Side-chain swaps in a nanobody against a phage distal tail protein

The target is a phage distal tail protein from Paeniclostridium sordellii.

Target sequence: MQIHYYLFSMVKPFEVYFKDRNLRFKCVLNGNSDQPSLRQIRGRLQLSFIGYNIENEVIETITNGVSSKTINGEGNTKVPVVLEITPTIDMIDLKITGLSEDPIIVKNLKGNKTIVINGIEGMVTQDGINKFDDTDMWEFPFLVPGDNLITLSKNTCNIKIKYNPRFI

Starting nanobody, numbered sequentially rather than by an antibody scheme: EVQLAESGGGLVEPGGSLRLSCAASGRISSIFYMGWGRQAPGKQRELVATIFSNGNINYVDSVKGRFTISRDNAKNTVYLQMNSLKPEDTAVYYCNAFYLTPSDLWRLSWGQGTQVTVSS

Co-folded model of the target and the binder:
């Protein structure tokens, strides 16, 4: 079995590719070092990583004019999602249910400006600017295996729900 | 099942400080994020602060500059340093963790909560 690894940065997300299995993973460092001594030439560096398979990304959409959709989550375990919300008009708020235990409320929506709630990276952004303060949520969004009923308080948005199913 | 043990809550005067801690124990392969949420009487519960394994930190606007989240990865422990406390910070504070089990399953767990009361 031949394995080729591509590392871009130990601080930033990087990709690992298993060529023999045609599998690709996006990984982040889950901790860096517990090495206590700099004098030890045989010192130990322990790293841990969290990864997910990005070659199997699924994108679900909810189009303008639609206020609910049942998404059948692929895989057999809960997974984090990236939620992209593009309103077609300015809106005071949008309430989203079905992506967490509690509703997610997004505030101060601007027409044709996409808000990204990134449950993988832990960021809420619009045009690269931190917009976490424009959300009221209990948890970052996720999907569970099987049916996820997603509801919206308004039907004036195009929404993408991106996830990587996990099979174990 | 993973156990989340919160501590450090209590009664404090306005302007005071408290430090919450939460240790995760049990069958954990890796922790994706840990954080703190709170629920005040008669209010909806809200996420207060999170710290992701990639180092990304989020705060709700009402606590920015007053609260600091940190972690000790060797102990699977998250801390919330709460300074300049106000009566509106009165709530039950809950710890959470989103983590991977040794069986490669994602789990999200919440602790039982610790009471913080800010009262003159």
């Amino acid at each position: 079995m031949q394995i080729h690894y591509y590392l871009f940065s130990m601080v930033k997300p990087f990709e690992v590719y298993f060529k023999d299995r045609n599998l690709r993973f996006k990984c982040v460092l889950n901790g860096n070092s517990d090495q206590p001594s700099l004098r030890q030439i045989r010192g130990r560096l322990q790293l841990s990583f969290i990864g997910y398979n990005i070659e199997n990304e699924v994108i679900e959409t909810i189009t303008n004019g639609v206020s609910s959709k049942t998404i059948n989550g692929e895989g057999n375990t809960k997974v984090p999602v990236v939620l992209e919300i593009t309103p077609t008009i300015d809106m005071i708020d949008l309430k989203i249910t079905g992506l967490s235990e509690d509703p997610i409320i997004v505030k101060n929506l601007k027409g044709n400006k996409t808000i990204v709630i990134n449950g993988i990276e832990g960021m809420v952004t619009q045009d690269g600017i931190n917009k976490f303060d424009d959300t009221d949520m209990w948890e970052f969004p996720f999907l569970v295996p099987g049916d996820n009923l997603i509801t919206l308080s308004k039907n004036t948005c195009n929404i993408k729900i991106k996830y990587n199913p996990r099979f174990i | 099942e993973v156990q989340l043990a919160e501590s450090g809550g209590g009664l404090v005067e306005p302007g005071g400080s408290l430090r919450l801690s939460c240790a995760a124990s049990g069958r954990i392969s890796s922790i994706f994020y840990m954080g703190w949420g709170r629920q005040a009487p008669g209010k909806q519960r809200e996420l207060v602060a999170t710290i992701f394994s990639n180092g990304n930190i989020n705060y709700v606007d009402s606590v920015k500059g007053r609260f600091t989240i940190s972690r000790d990865n060797a102990k699977n422990t998250v801390y919330l340093q709460m300074n300049s406390l106000k009566p509106e910070d009165t709530a039950v504070y809950y710890c959470n963790a989103f983590y991977l089990t040794p069986s490669d399953l994602w789990r999200l767990s919440w602790g039982q909560g610790t009471q913080v009361t800010v009262s003159s």

All structures and binding outcomes here are computed predictions, and none rests on experiment.

1. With S29F in place, predicted binding falls sharply relative to the starting nanobody, the first parent. Ser29, in the binder's CDR1, has no steady contact with the target, yet the variant cannot be placed with confidence. No lost contact explains the result, and the swap is dropped.

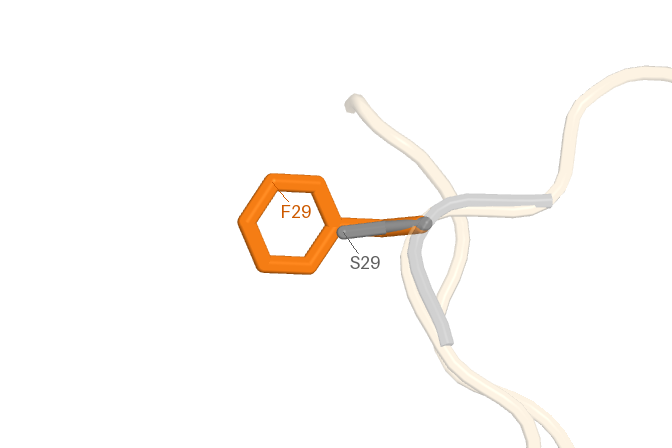
S29F is laid onto the parent's pose, old side chain gray and new orange, with no target residue (blue in other close-ups) near enough to draw. In every panel, a dashed line is a polar contact in that particular model; only those that persist from model to model count as bonds in the text.

2. In the S53A and N58V variant, modelled recognition of the target is far poorer, with no reliable pose. In the parent's CDR2, Ser53 only grazes the target, whereas Asn58 hydrogen-bonds to the backbone of target Gly122 and rests against Phe132. A valine side chain cannot form that bond, a plausible cause, although the two swaps are not separated.

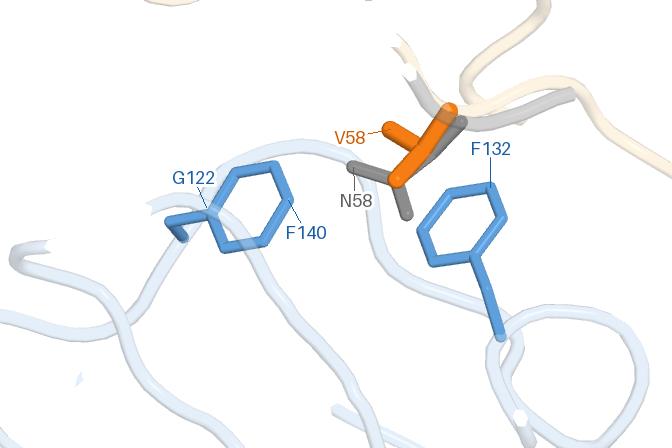
N58V is shown with target Gly122, Phe132 and Phe140.

3. With Y33R, affinity for the target is expected to decrease greatly. Tyr33 of CDR1 lightly touches target Glu139 and Phe140, and the arginine variant finds no convincing pose. A flexible cation appears to be a poor substitute for the phenol ring, even with an acid nearby.

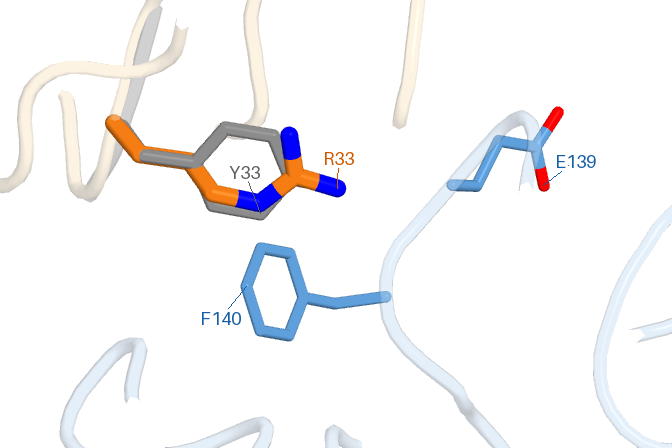
Y33R is laid onto the parent's pose beside target Glu139 and Phe140.

4. The predicted effect of L100E on binding is favorable. Leu100 of CDR3 hardly reaches target Arg166, but glutamate forms a salt bridge with it, and binder Trp106 now packs against the same arginine. The charge pair seems to outweigh the losses: binder Ser30 and Phe32 leave target Ile50, and binder Asp104 gives up its backbone hydrogen bond to Arg166. This variant becomes the parent.

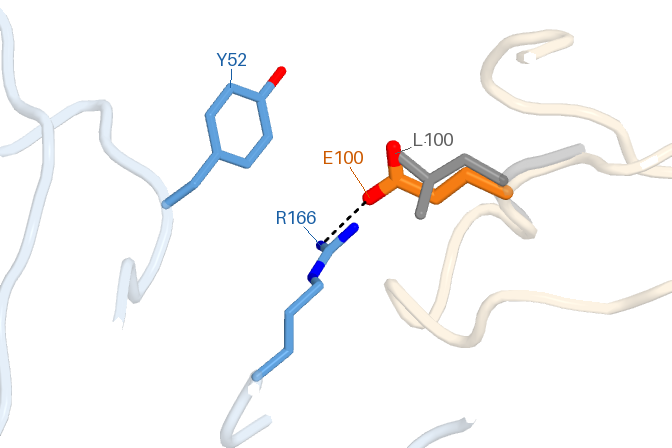
L100E is shown with target Tyr52 and Arg166.

5. With Y33F in place, computed binding falls steeply, and no dependable pose emerges. The swap removes only the hydroxyl from a binder residue that brushes target Glu139 and Phe140. That suggests the hydroxyl matters, though such light contacts do not show why.

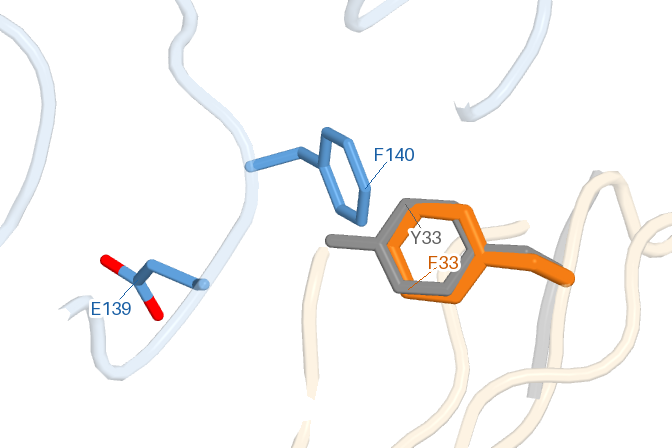
Y33F is overlaid on the parent's pose near target Glu139 and Phe140.

6. In the F32D variant, predicted recognition of the target is poorer. Phe32 of CDR1 lies against target Pro80 and Ile120, while aspartate holds no steady contact, and binder Leu108 also loses target Phe142. A carboxylate is costly to strip of water and probably suits this nonpolar patch badly. The parent stays.

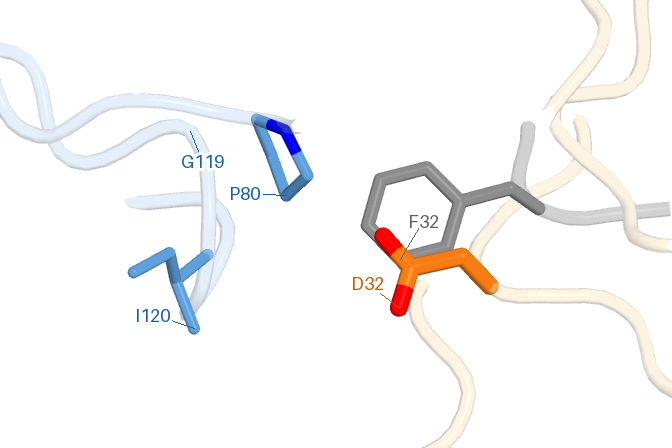
F32D is shown with target Pro80, Gly119 and Ile120.

7. Given F32G and Y59R together, affinity is expected to stay about where it is, and neither swap is kept. Binder Gly32 loses the packing against target Pro80 and Ile120, and binder Leu108 again leaves target Phe142. In CDR2, Tyr59 skims target Phe132 and Asp133, and arginine skims only Phe132. Unless Y59R compensates, the ring at position 32 is dispensable, and the harm from aspartate more likely comes from its charge.

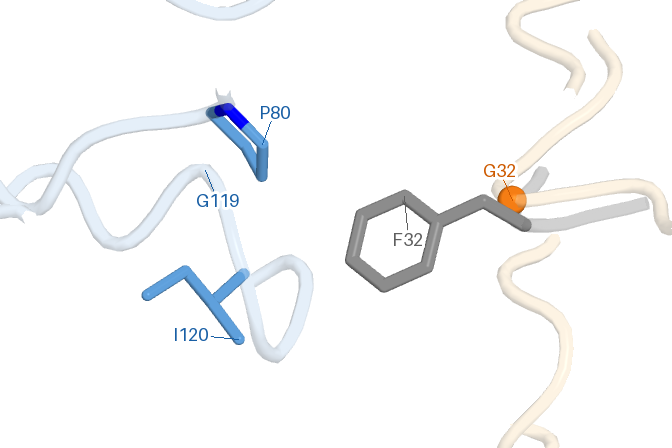
F32G is shown with target Pro80, Gly119 and Ile120.

8. The computed effect of N54T with L105E on binding is roughly null. Asn54 of CDR2 hydrogen-bonds to both the backbone and the side chain of target Glu121, while threonine keeps the backbone bond and packs against the residue. In CDR3, Glu105 rests on target Ile168 as leucine does, presumably through its methylene groups. Binder Trp110 gains packing against target Glu139, but the parent is retained.

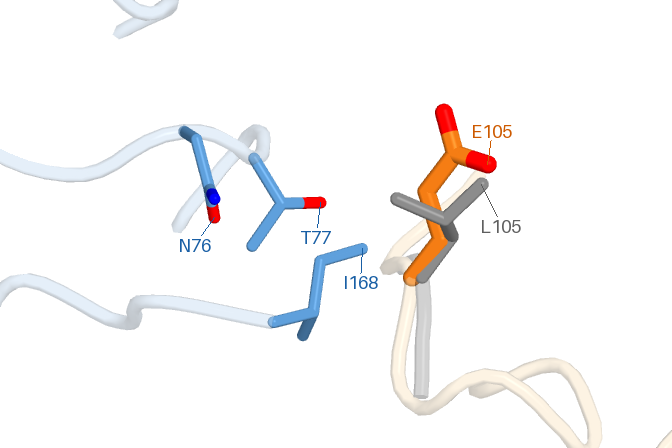
L105E is shown with target Asn76, Thr77 and Ile168.

9. With N56H in place, predicted binding falls a long way. Asn56 of CDR2 hydrogen-bonds to the backbone of target Glu121 and lies against Met123, whereas the variant has no trustworthy placement. Histidine can also form hydrogen bonds, but its larger ring may not fit where a compact amide meets the target's main chain.

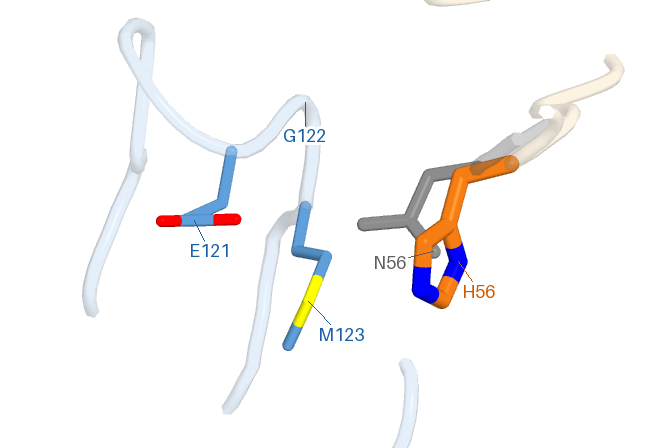
N56H is laid onto the parent's pose beside target Glu121, Gly122 and Met123.

10. In the Y33R variant, now made on the parent carrying L100E, modelled recognition is again far poorer. The binder tyrosine's light contact with target Glu139 and Phe140 gives way to an uncertain pose. The added salt bridge in CDR3 evidently does not rescue arginine here.

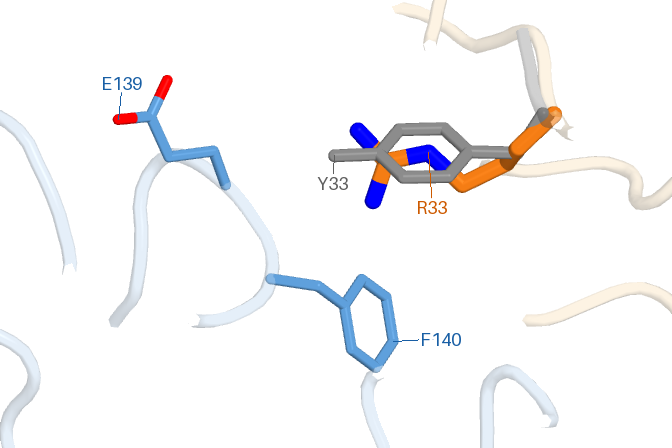
Y33R is overlaid on the current parent's pose near target Glu139 and Phe140.

11. With N56R and L105Y, affinity is expected to decrease greatly. Binder Arg56 keeps the bond to the backbone of target Glu121 and the packing against Met123, and adds Gly122. Binder Tyr105 retains target Ile168 and adds packing and hydrogen bonds with Thr77 and Arg166. Meanwhile, binder Trp106 loses target Arg166, and binder Leu108 loses target Phe142. The bulkier residues may unsettle their neighbors, but the contacts do not readily explain so large a drop, and neither swap can be blamed alone.

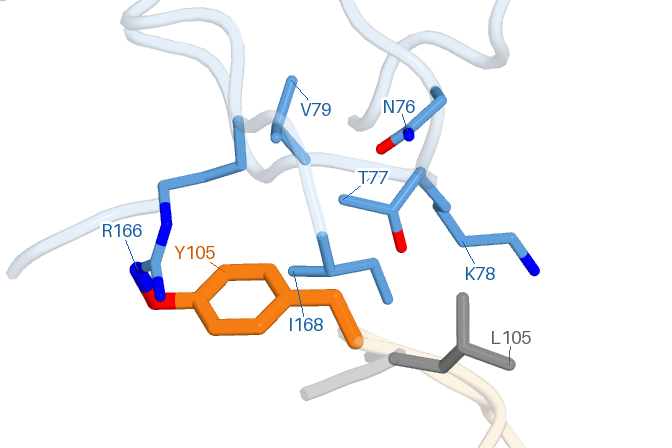
L105Y is shown with target Asn76, Thr77, Lys78, Val79, Arg166 and Ile168.

12. For W106F, the modelled effect on binding is favorable. Trp106 of CDR3 makes a backbone hydrogen bond to target Thr77 and packs against Pro80 and Arg166. Phenylalanine lacks that bond in this model but extends the packing to target Lys78 and Val79, so the smaller ring appears to seat more fully. Binder Asp104 regains its backbone bond to target Arg166, while binder Leu108 loses target Phe142. The new parent carries L100E and W106F.

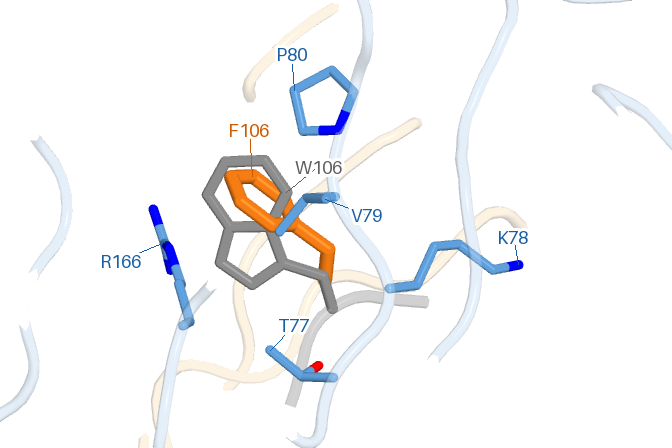
W106F is shown with target Thr77, Lys78, Val79, Pro80 and Arg166.

13. With N58D and L105P in place, computed binding falls sharply and the pose becomes unreliable. In the parent, Asn58 bonds to the backbone of target Gly122, and Leu105 covers target Ile168. Aspartate has the shape of asparagine without its side-chain hydrogen-bond donor, while proline restricts the CDR3 backbone. Either could be responsible.

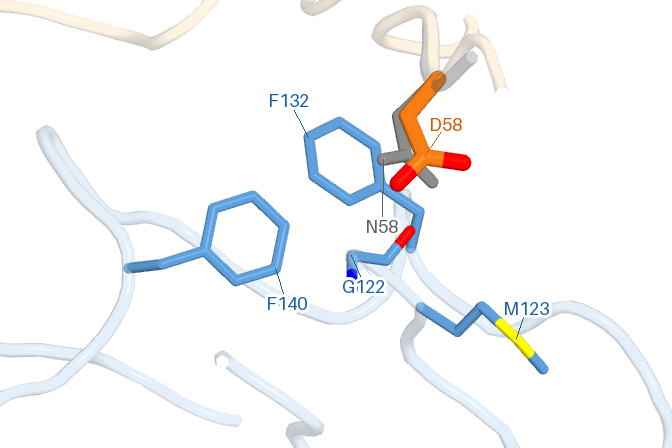
N58D is laid onto the parent's pose beside target Gly122, Met123, Phe132 and Phe140.

14. In the F32L and D104G variant, predicted recognition of the target is better. Binder Leu32 keeps target Pro80 but releases Ile120, which binder Phe52 picks up. Binder Gly104 loses the aspartate's packing against target Tyr52 yet preserves the backbone bond to Arg166, which needs no side chain. Binder Lys64 gains a salt bridge with target Asp133, and binder Leu108 recovers target Phe142, while binder Tyr33 loses a hydrogen bond that it makes in the parent to the backbone of target Phe140. Smaller side chains may let the interface settle, though neither swap can take sole credit. Both pass into the new parent.

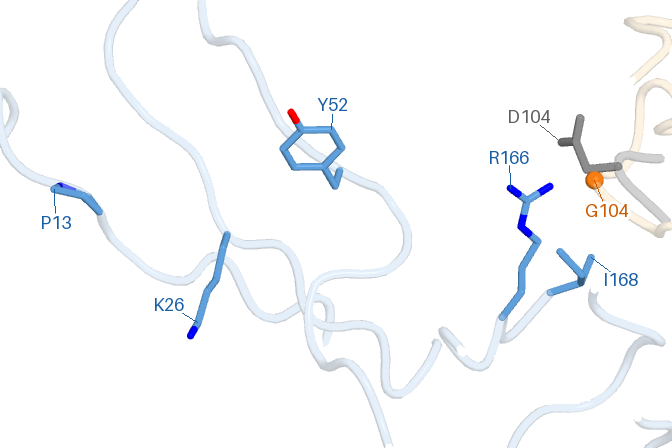
D104G is shown with target Pro13, Lys26, Tyr52, Arg166 and Ile168.

15. Given N56G and N58K, affinity is predicted to decrease steeply. Both positions lose their hydrogen bonds to the target backbone at Glu121 and Gly122, and the nanobody shifts. Its Gly56 merely grazes target Phe132, while its Lys58 forms a salt bridge with target Asp136 and lies against Met137 and Trp138. Other contacts appear, including a hydrogen bond from binder Arg27 to target Asn30, but binder Leu32, Tyr33 and Arg45 lose target Pro80, Phe140 and Asp102, respectively. The new contacts apparently cannot make up for the original alignment.

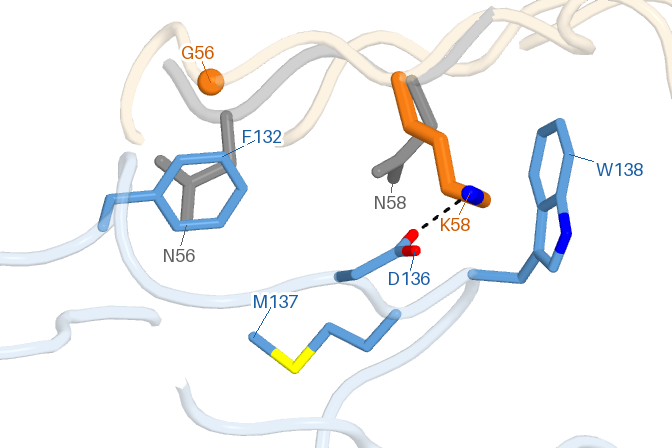
N58K and N56G are shown with target Phe132, Asp136, Met137 and Trp138, with the parent laid onto the new pose.

16. The predicted effect of S103E on binding is essentially null. Serine and glutamate at this CDR3 position both make only glancing contact with target Ile168. The added charge finds no partner, and the swap is not carried forward.

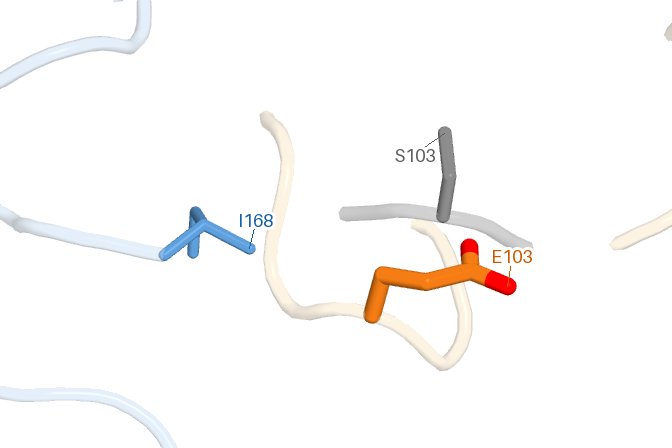
S103E is shown with target Ile168.

17. With Y59V in place, modelled binding stays about level. Binder Val59 skims target Phe132 and Asp133 just as tyrosine does, which suggests a peripheral position. Binder Glu100 gains a salt bridge with target Lys26 without evident benefit, and the parent is unchanged.

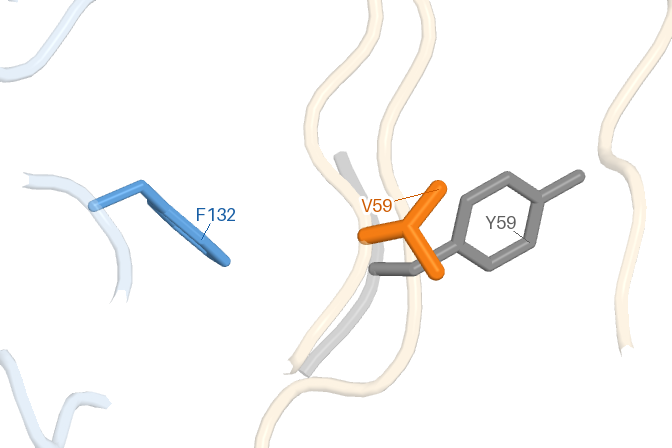
Y59V is shown with target Phe132.

18. In the N58E variant, computed recognition of the target is far poorer, and no credible pose is found. Here binder Asn58 is replaced on its own, so the loss can be assigned to this position. Glutamate is longer, charged and lacks a side-chain donor, so it probably cannot reproduce the bond to the backbone of target Gly122 beside Phe132.

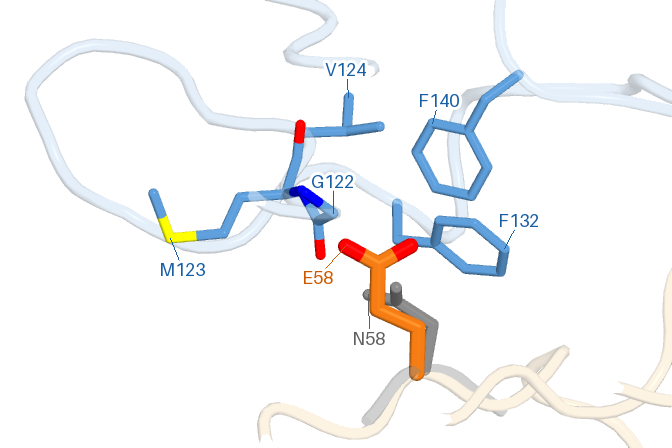
N58E is laid onto the parent's pose beside target Gly122, Met123, Val124, Phe132 and Phe140.

The best design is variant 14, which carries F32L, L100E, D104G and W106F. It is predicted to bind far better than the starting nanobody, and its interface is modelled with confidence.

Final sequence: EVQLAESGGGLVEPGGSLRLSCAASGRISSILYMGWGRQAPGKQRELVATIFSNGNINYVDSVKGRFTISRDNAKNTVYLQMNSLKPEDTAVYYCNAFYETPSGLFRLSWGQGTQVTVSS

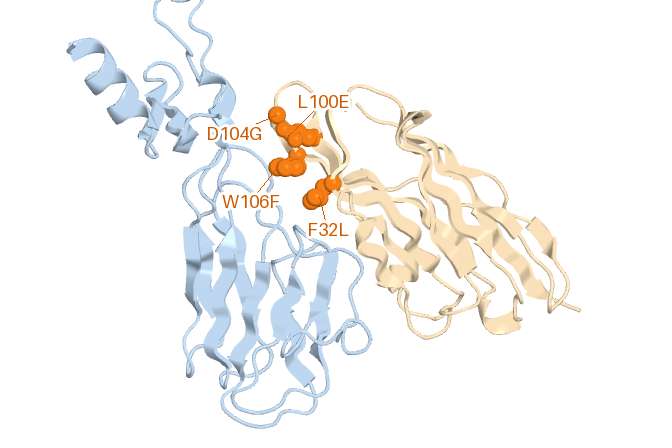
The final complex is shown with the target pale blue, the binder pale orange and the side chains that differ from the start as orange spheres.

Against this target, the predictions favor small, neutral, polar CDR2 side chains that bond to the target backbone at Glu121 and Gly122. Binder Asn56 and Asn58 are best kept, since every variant replacing either fares far worse, while position 54 accepts threonine in a paired swap. Binder position 33, against target Phe140, prefers tyrosine to either phenylalanine or arginine.

In CDR3, the predictions favor glutamate at 100 to pair with target Arg166, and phenylalanine at 106 to lie along target Lys78, Val79 and Pro80. Glycine at 104 is favored jointly with leucine at CDR1 position 32. Binder positions 59 and 103 appear tolerant.

The modelled interface also rests on binder residues that no swap tests. Leu47, Phe52, Tyr94, Phe98, Leu108 and Trp110 supply aliphatic and aromatic surface to the target stretch from Met137 to Phe142, while binder Arg45 and Lys64 pair with target Asp102 and Asp133.

The predictions argue against an acid at binder position 32, phenylalanine at 29, bulk at 56 and charge at 58. They also give no reason to collect contacts for their own sake, least of all at the cost of the hydrogen bonds between CDR2 and the target backbone.